# Binding a charged, uneven surface on a MaoC-like protein

How do you grip a surface that water already solvates well? Our target, a MaoC-like domain-containing protein, presents an exposed strand flanked by loops and helices, with charged side chains scattered among small nonpolar patches. A binder has to cover those patches while compensating every polar group it strips of water.

The target sequence is: MEPESFEFYWEDFPVGQLRPMGRHRFTQEEIIAFAQQYDRQRYHLDPERAAQTLFGGLIASGWHTCAIAMRGMCEAYLSRAACLGSPGLESLKWLKPVRPGDEIEFRAKVLEARVSERRPEVGLTKFLWDGVNGAGEPVLTMEGWQMFSRRSADSGGRTT

We start from this 82-residue minibinder: MTNKEILEKLKKMTKDEAIEFMKENLKGATVDKDVKTQGIKAVEVDFMLNGAPVELPIPEGEEGFKSFLRNLKSVFDFYDRQ

In silico complex, binder last:
């Protein structure tokens, strides 16, 4: 049986690649809906109570911004790649509030790449995923590794 | 010229021809022929697509150019779906 075929393999993510993951406008309604399911803090749920906090108004959960970035990854490249999972994030930072009406541009940049020493058919790629607002300011950064199968004429090597 | 037409022309070009073509036909394009990716010599093509920056290396070798074209097509298709 032939292995499953994908559009992208490890070699398709060279260091220095930057690609868009889409733009997303956060609405008040979606901010509240996400928070009700996943992050029930007053400054994510209730505009009047949020106005009385140091945030000065309703803001999106940081986890909401991560979820939108993850959706962007899938749409931009990850769902069409020979992805074998990820060991997690090395860094996650929420740098600025995201408010109703904000449009965030999400991007993926390849920082590092290497072949697995134990599994030479597997490559690892370190990405920076970020989101920037309309003023060009970062609101989210995530750094982490994703694992991919390596490409070859025989995808996974007959001799290995 | 549409993204599809650009891709069809690029498929018929050598790497050097494609680089010159992209400099003339991609918005805001710049090319840096003096870069490396994982220690391998590469050419980086930077441009703007729908206001978003795109930076795509072309690693040296035939497979590098093929990989670049797959990524370029993917980025074009992603934009066209937005």
């Amino acid at each position: 049986m032939e292995p499953e075929s994908f559009e992208f393999y490890w070699e398709d993510f060279p260091v220095g690649q930057l690609r868009p993951m889409g733009r997303h406008r956060f609405t008040q309604e979606e901010i509240i809906a996400f928070a009700q399911q996943y992050d029930r803090q007053r400054y994510h749920l209730d505009p009047e109570r949020a106005a009385q906090t140091l945030f000065g108004g309703l803001i999106a959960s940081g986890w909401h911004t991560c979820a939108i970035a993850m959706r962007g990854m899938c749409e931009a490249y990850l769902s069409r790649a020979a992805c074998l999972g990820s060991p997690g994030l090395e860094s996650l930072k929420w740098l600025k509030p995201v408010r109703p009406g904000d449009e965030i541009e999400f991007r993926a940049k390849v920082l590092e790449a290497r072949v697995s020493e134990r599994r030479p058919e597997v490559g690892l790629t370190k990405f920076l995923w970020d989101g920037v607002n309309g003023a060009g300011e970062p609101v989210l950064t995530m750094e982490g590794w994703q694992m991919f199968s390596r490409r070859s004429a025989d995808s996974g090597g007959r001799t290995t | 010229m549409t993204n599809k037409e650009i891709l069809e022309k690029l498929k018929k070009m050598t790497k050097d021809e494609a680089i010159e073509f992209m400099k003339e036909n991609l918005k805001g394009a710049t090319v840096d022929k003096d870069v490396k990716t994982q220690g391998i010599k590469a050419v980086e093509v930077d441009f703007m697509l729908n206001g978003a920056p795109v930076e795509l290396p072309i690693p040296e070798g035939e497979e590098g150019f093929k990989s670049f074209l797959r990524n370029l097509k993917s980025v074009f298709d992603f934009y066209d779906r937005q």

All structures and binding outcomes here are predictions from a modelled interface, not measurements. Each mutant is built on the best design so far, which we call the reference, and is compared with it.

## 1. V75Y

The first replacement, V75Y in the binder's third helix, is expected to reduce affinity sharply. Val75 rests against the target's Arg19 and Pro20, whereas tyrosine keeps only Arg19. Next door, the binder's Ser74 loses its hydrogen bond to that arginine. Binder Ala52 gains a contact with target Pro20, but the likely reading is that the large ring fits poorly and disturbs its neighbours. We keep valine.

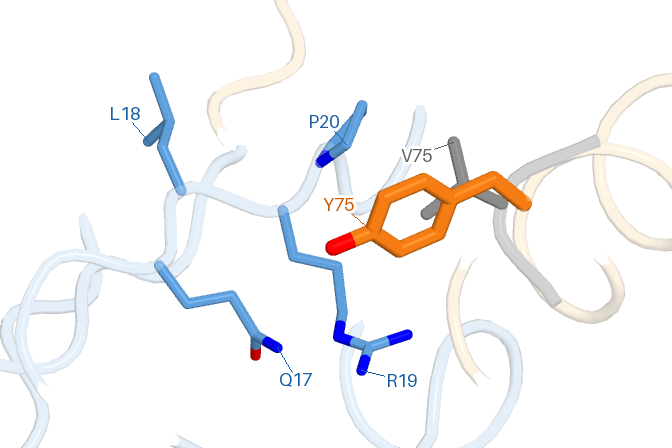
V75Y, with the old side chain in gray, the new one in orange, and target residues including Arg19 and Pro20 in blue. In every panel, a dashed line is a polar contact in that particular model; the description keeps to bonds found in a majority of the models.

## 2. N50D and P53N

Next we pair N50D, in a binder loop, with P53N, in its fourth strand, and the predicted effect is negative. Asp50 keeps the backbone hydrogen bond to the target's Arg23 and adds a salt bridge to it. Meanwhile, Asn53 only grazes target Leu18, where proline sat snugly. An exposed salt bridge often earns little in water, which may be why this one does not rescue the pair, though we cannot separate the two effects. Neither is kept.

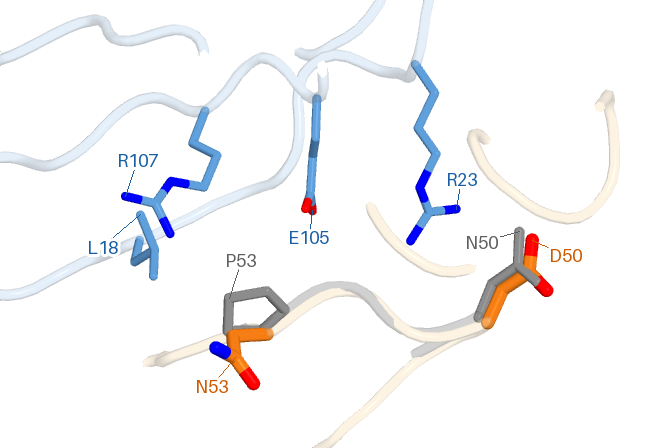
N50D and P53N, shown with target Leu18, Arg23, Glu105 and Arg107.

## 3. Q38I and V54R

With Q38I and V54R together, the modelled interface deteriorates severely. In the reference, the binder's loop residue Gln38 lies against target Val15 and Ala113, and its strand residue Val54 covers target Pro20. The mutant cannot be placed reliably on the target, so we have no new contacts to interpret and cannot tell which replacement is responsible. Both are dropped.

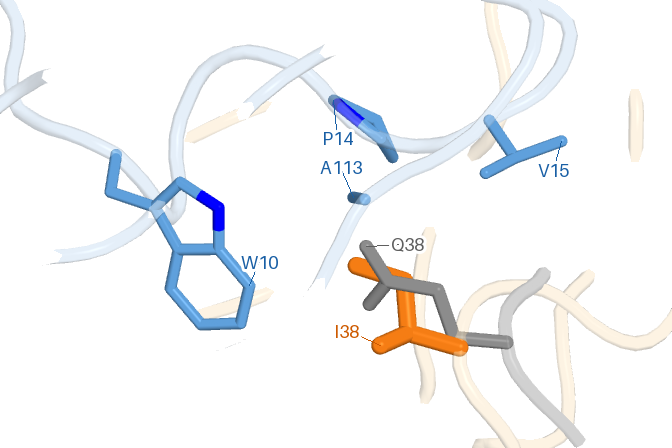
Q38I beside target Trp10, Pro14, Val15 and Ala113.

## 4. R70T and N71F

Back on the third helix, R70T with N71F is predicted to diminish binding greatly. The binder's Arg70 forms a salt bridge with target Asp12, while its Asn71 hydrogen-bonds to the Asp12 backbone and to target Arg19. Threonine finds no lasting partner, and phenylalanine lies against target Gln17 and Arg19 without those bonds. Stripping both interactions from Asp12 plausibly costs more than the ring recovers. The reference stands.

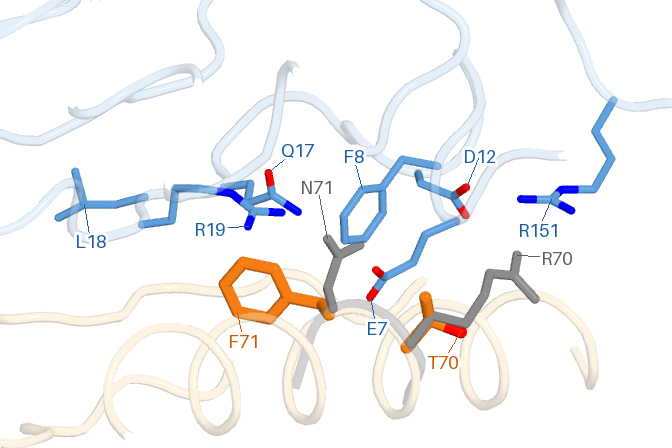
R70T and N71F among target residues including Asp12, Gln17, Arg19 and Arg151.

## 5. E55D

Shortening an acid in the fourth strand, E55D, leaves predicted affinity about where it was. Aspartate preserves the backbone-to-backbone hydrogen bond with target Leu18 and still nestles against it, but loses the salt bridge to target Lys109. That suggests the ion pair is dispensable when the strand pairing survives. With nothing gained, Glu55 stays.

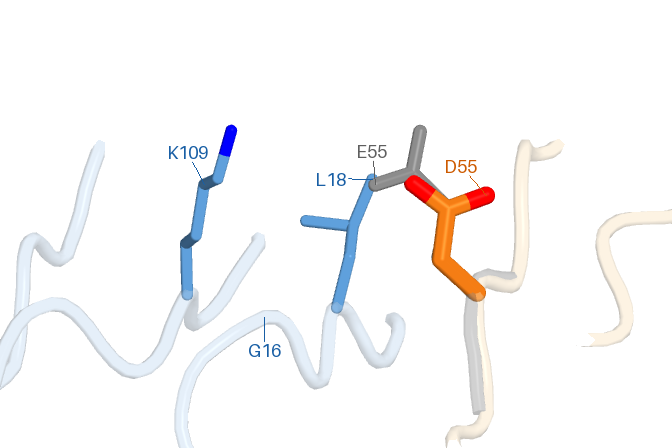
E55D with target Gly16, Leu18 and Lys109.

## 6. S67H

S67H, in the third helix, is expected to hurt. Serine hydrogen-bonds to target Asp12. Histidine does too, and also presses against target Glu11, Asp12 and Arg151. Further along the helix, however, binder Ser74 loses its hydrogen bond to target Arg80. Perhaps the bulkier ring shifts how the helix sits, so that extra local contact comes at a price elsewhere. We keep serine.

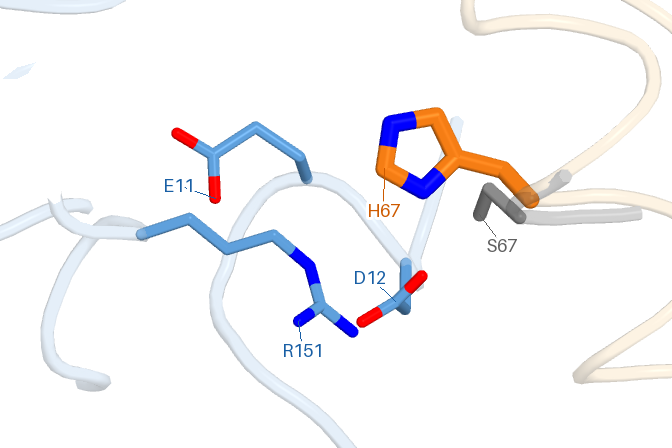
S67H next to target Glu11, Asp12 and Arg151.

## 7. S67D

At the same position, S67D is predicted to diminish binding. The hydrogen bond to target Asp12 disappears, and we now have two carboxylates close together. Serine's hydroxyl can donate a hydrogen bond to an acid, whereas a charged aspartate cannot, so repulsion in place of attraction is the natural inference. Serine stays again.

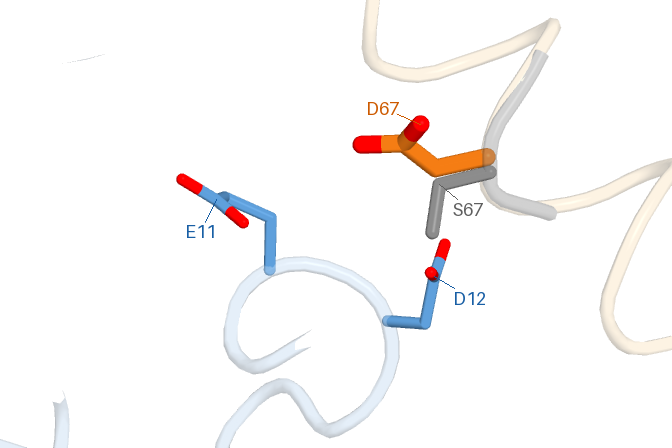
S67D next to target Glu11 and Asp12.

## 8. P59Y

For P59Y, in the fourth strand, the predicted effect is negative. Both proline and tyrosine touch target Pro14, so we look further afield. The binder's Thr37 loses its hydrogen bond to the backbone of target Val15, and its Gln38 loses contact with target Ala113. Making room for the ring may unsettle this neighbouring patch. Tyrosine is not carried forward.

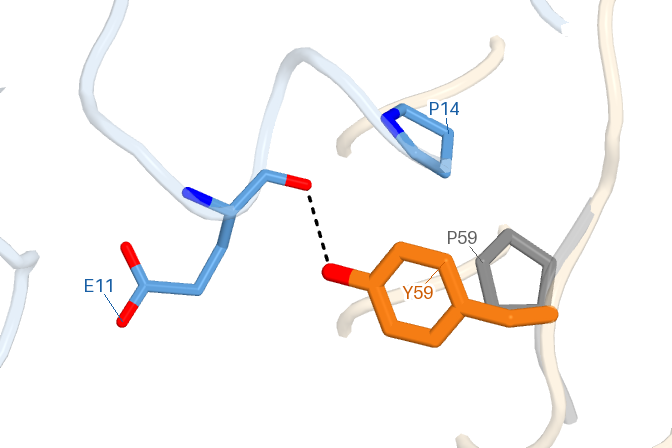
P59Y with target Glu11 and Pro14.

## 9. S67K and V75I

Two helix replacements, S67K and V75I, together make essentially no difference to predicted binding. Lys67 trades the hydrogen bond to target Asp12 for contact with target Glu11, in an acidic neighbourhood that should suit its charge. Ile75 retains both of valine's target partners, Arg19 and Pro20, as tyrosine did not. Each replacement may be tolerated, or their effects may cancel. The reference is unchanged.

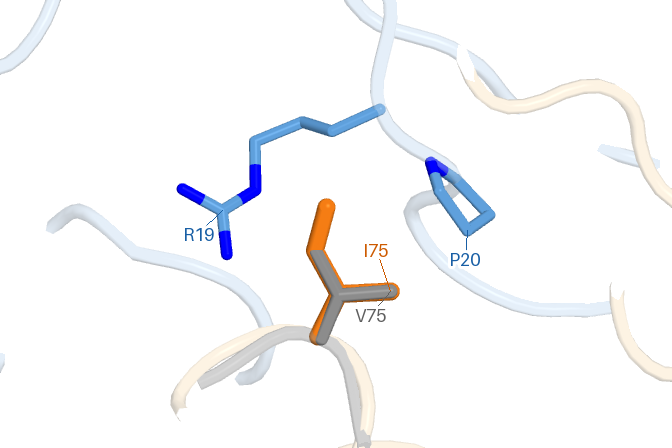
V75I beside target Arg19 and Pro20.

## 10. A52W

Putting tryptophan into the fourth strand, A52W, is expected to reduce affinity. Alanine hardly reaches the target, while the indole lies across its Pro20, Gly22 and Arg23. But binder Asn50 loses its backbone hydrogen bond to Arg23, and binder Val54 comes off Pro20. The ring appears to win its place by displacing existing interactions, and we keep alanine.

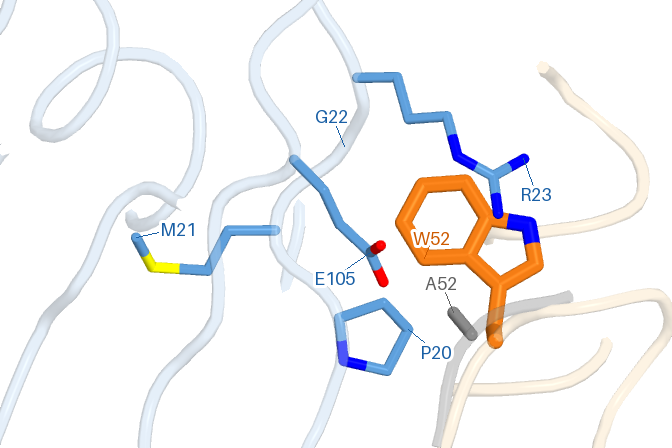
A52W with target residues including Pro20, Gly22 and Arg23.

## 11. T37V

With T37V, in the binder's second strand, the modelled interface deteriorates dramatically. Valine has nearly threonine's shape, with a methyl in place of the hydroxyl, and it still touches target Pro14. What goes is the hydrogen bond to the backbone of target Val15, along with binder Gln38's contact with that residue. Because size hardly changes, the comparison points to the hydroxyl as the valuable feature. Thr37 stays.

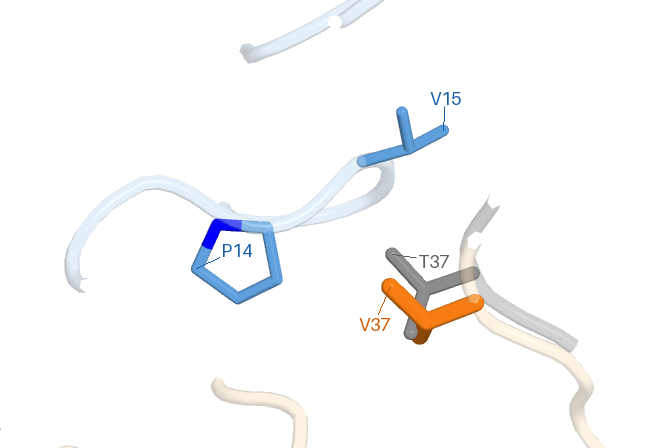
T37V beside target Pro14 and Val15.

## 12. R70W

R70W, on the third helix, is expected to hurt badly. Arginine pairs with target Asp12, despite lying near the positive target Arg151, and tryptophan cannot supply that charge. No trustworthy bound arrangement emerges, so we cannot inspect the new contacts. Still, both mutants that remove Arg70 fare very poorly, consistent with a useful salt bridge. We retain arginine.

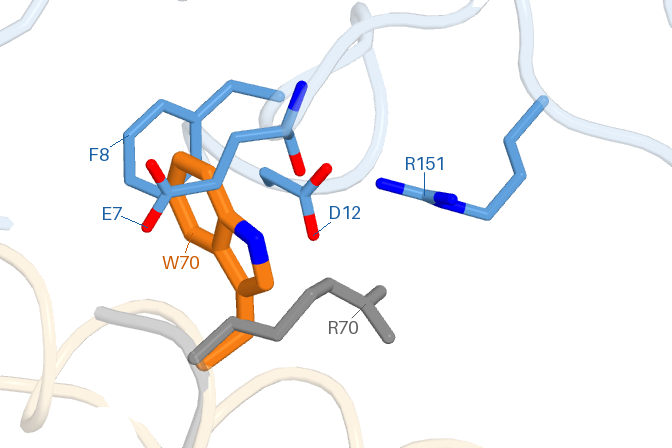
R70W, laid onto the earlier design's pose, with target Glu7, Phe8, Asp12 and Arg151.

## 13. P57I and N71Q

Combining P57I in the fourth strand with N71Q in the third helix is predicted to boost binding strongly. Ile57 keeps proline's contacts with target Pro14 and Gly16 but gives up Gln17. Gln71 loses asparagine's hydrogen bonds and only brushes target Asp12, Gln17 and Arg19. The binder's Leu56 and Pro59 lose contacts too.

These contacts do not explain the gain. Isoleucine might relax a strand that proline constrained, but that is conjecture, and neither replacement is tested alone. We carry both forward in the new reference.

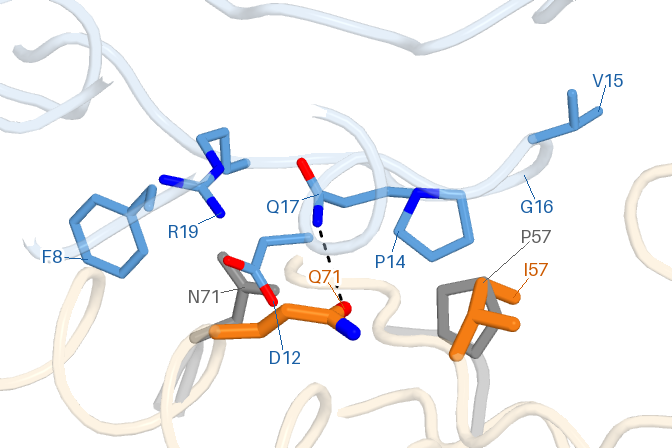
P57I and N71Q with target residues including Asp12, Pro14, Gly16, Gln17 and Arg19.

## 14. P53E

On this background, P53E has a roughly neutral predicted effect. Glutamate merely skims target Leu18 and Pro20, giving up proline's closer fit to Leu18. Nearby, binder Gly51 gains a backbone hydrogen bond to target Arg23, and binder Ala52 settles against Pro20. Those adjustments may offset the loss. Proline remains in the reference.

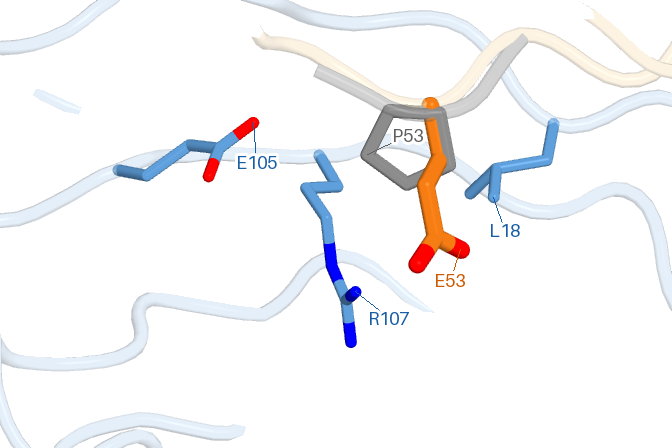
P53E with target Leu18, Glu105 and Arg107.

## 15. E55L and S67M

Two nonpolar replacements, E55L and S67M, are expected to reduce affinity steeply. Leu55 keeps the strand pairing with target Leu18 but loses the salt bridge to target Lys109. Met67 touches target Glu11 instead of bonding to Asp12. Earlier mutants lose each of those interactions without an overall penalty, so their loss is an incomplete explanation. Greasy side chains may sit badly among these charges, though we cannot apportion the blame. Neither is kept.

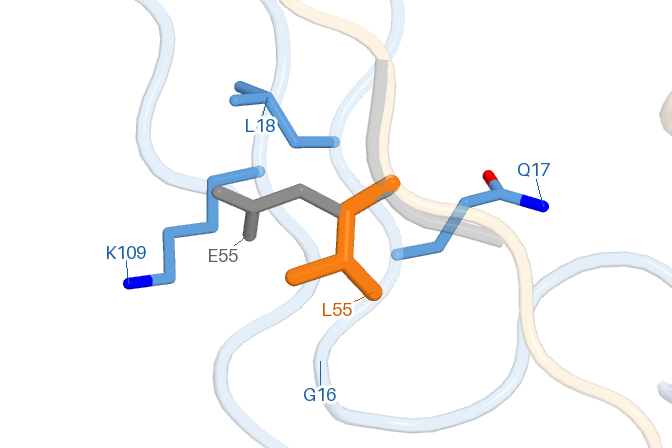
E55L with target Gly16, Gln17, Leu18 and Lys109.

## 16. Q38N

Shortening a loop amide, Q38N, is expected to enhance affinity. Glutamine leans on target Val15 and Ala113, whereas asparagine makes a hydrogen bond to the Ala113 backbone. Binder Thr37 loses its contact with target Pro14 but keeps its bond to Val15. The shorter side chain probably positions its amide well, with less flexibility to surrender. This mutant becomes the reference.

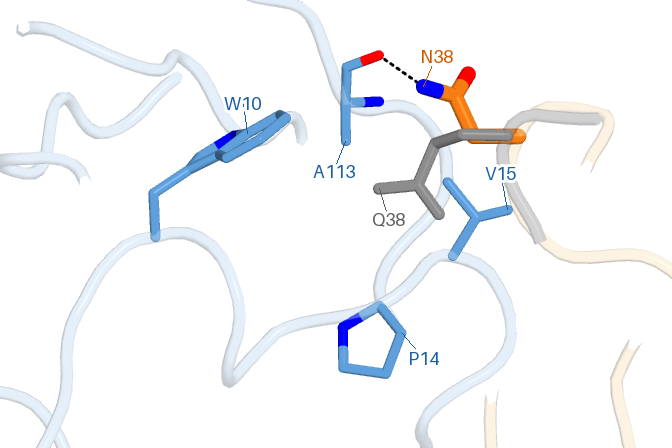
Q38N beside target Trp10, Pro14, Val15 and Ala113.

## What this target wants from a binder

The best design overall carries Q38N, P57I and N71Q. Its interface is modelled with confidence, and its predicted binding is far better than that of the starting design.

Its sequence is: MTNKEILEKLKKMTKDEAIEFMKENLKGATVDKDVKTNGIKAVEVDFMLNGAPVELIIPEGEEGFKSFLRQLKSVFDFYDRQ

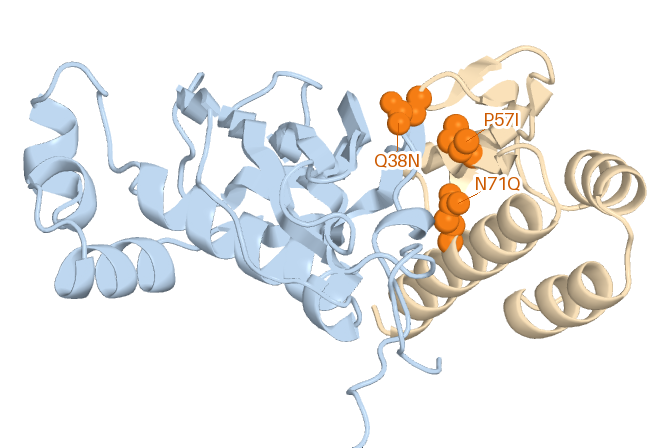
The whole final complex, with the target in pale blue, the binder in pale orange, and the side chains changed by Q38N, P57I and N71Q as orange spheres.

The predictions favor compact polar side chains that reach the target's backbone: binder Thr37 to Val15, and binder Asn38 to Ala113. Along the fourth strand, they favor keeping the backbone pairing between position 55 and target Leu18, with either acid acceptable there. Nonpolar binder residues flank it, with Val54 on target Pro20 and Ile57 on target Pro14 and Gly16. Ile57 is supported only together with Gln71, which in the final model touches target Pro14 and hydrogen-bonds to Gln17.

On the third helix, the predictions favor Arg70 and Ser67 facing target Asp12, although lysine at 67 is tolerated alongside isoleucine at 75. Binder Ser74 bonds to target Arg19, and binder Phe78 covers the patch around target Met21 and Ala76, but neither position is varied, so their preferences remain open.

What should we avoid? The models argue against an acid at binder position 67, making 55 and 67 nonpolar together, removing the hydroxyl at 37, and placing large aromatic rings at 52, 59, 70 or 75. On this surface, they generally favor side chains that fit without dislodging the hydrogen bonds around them.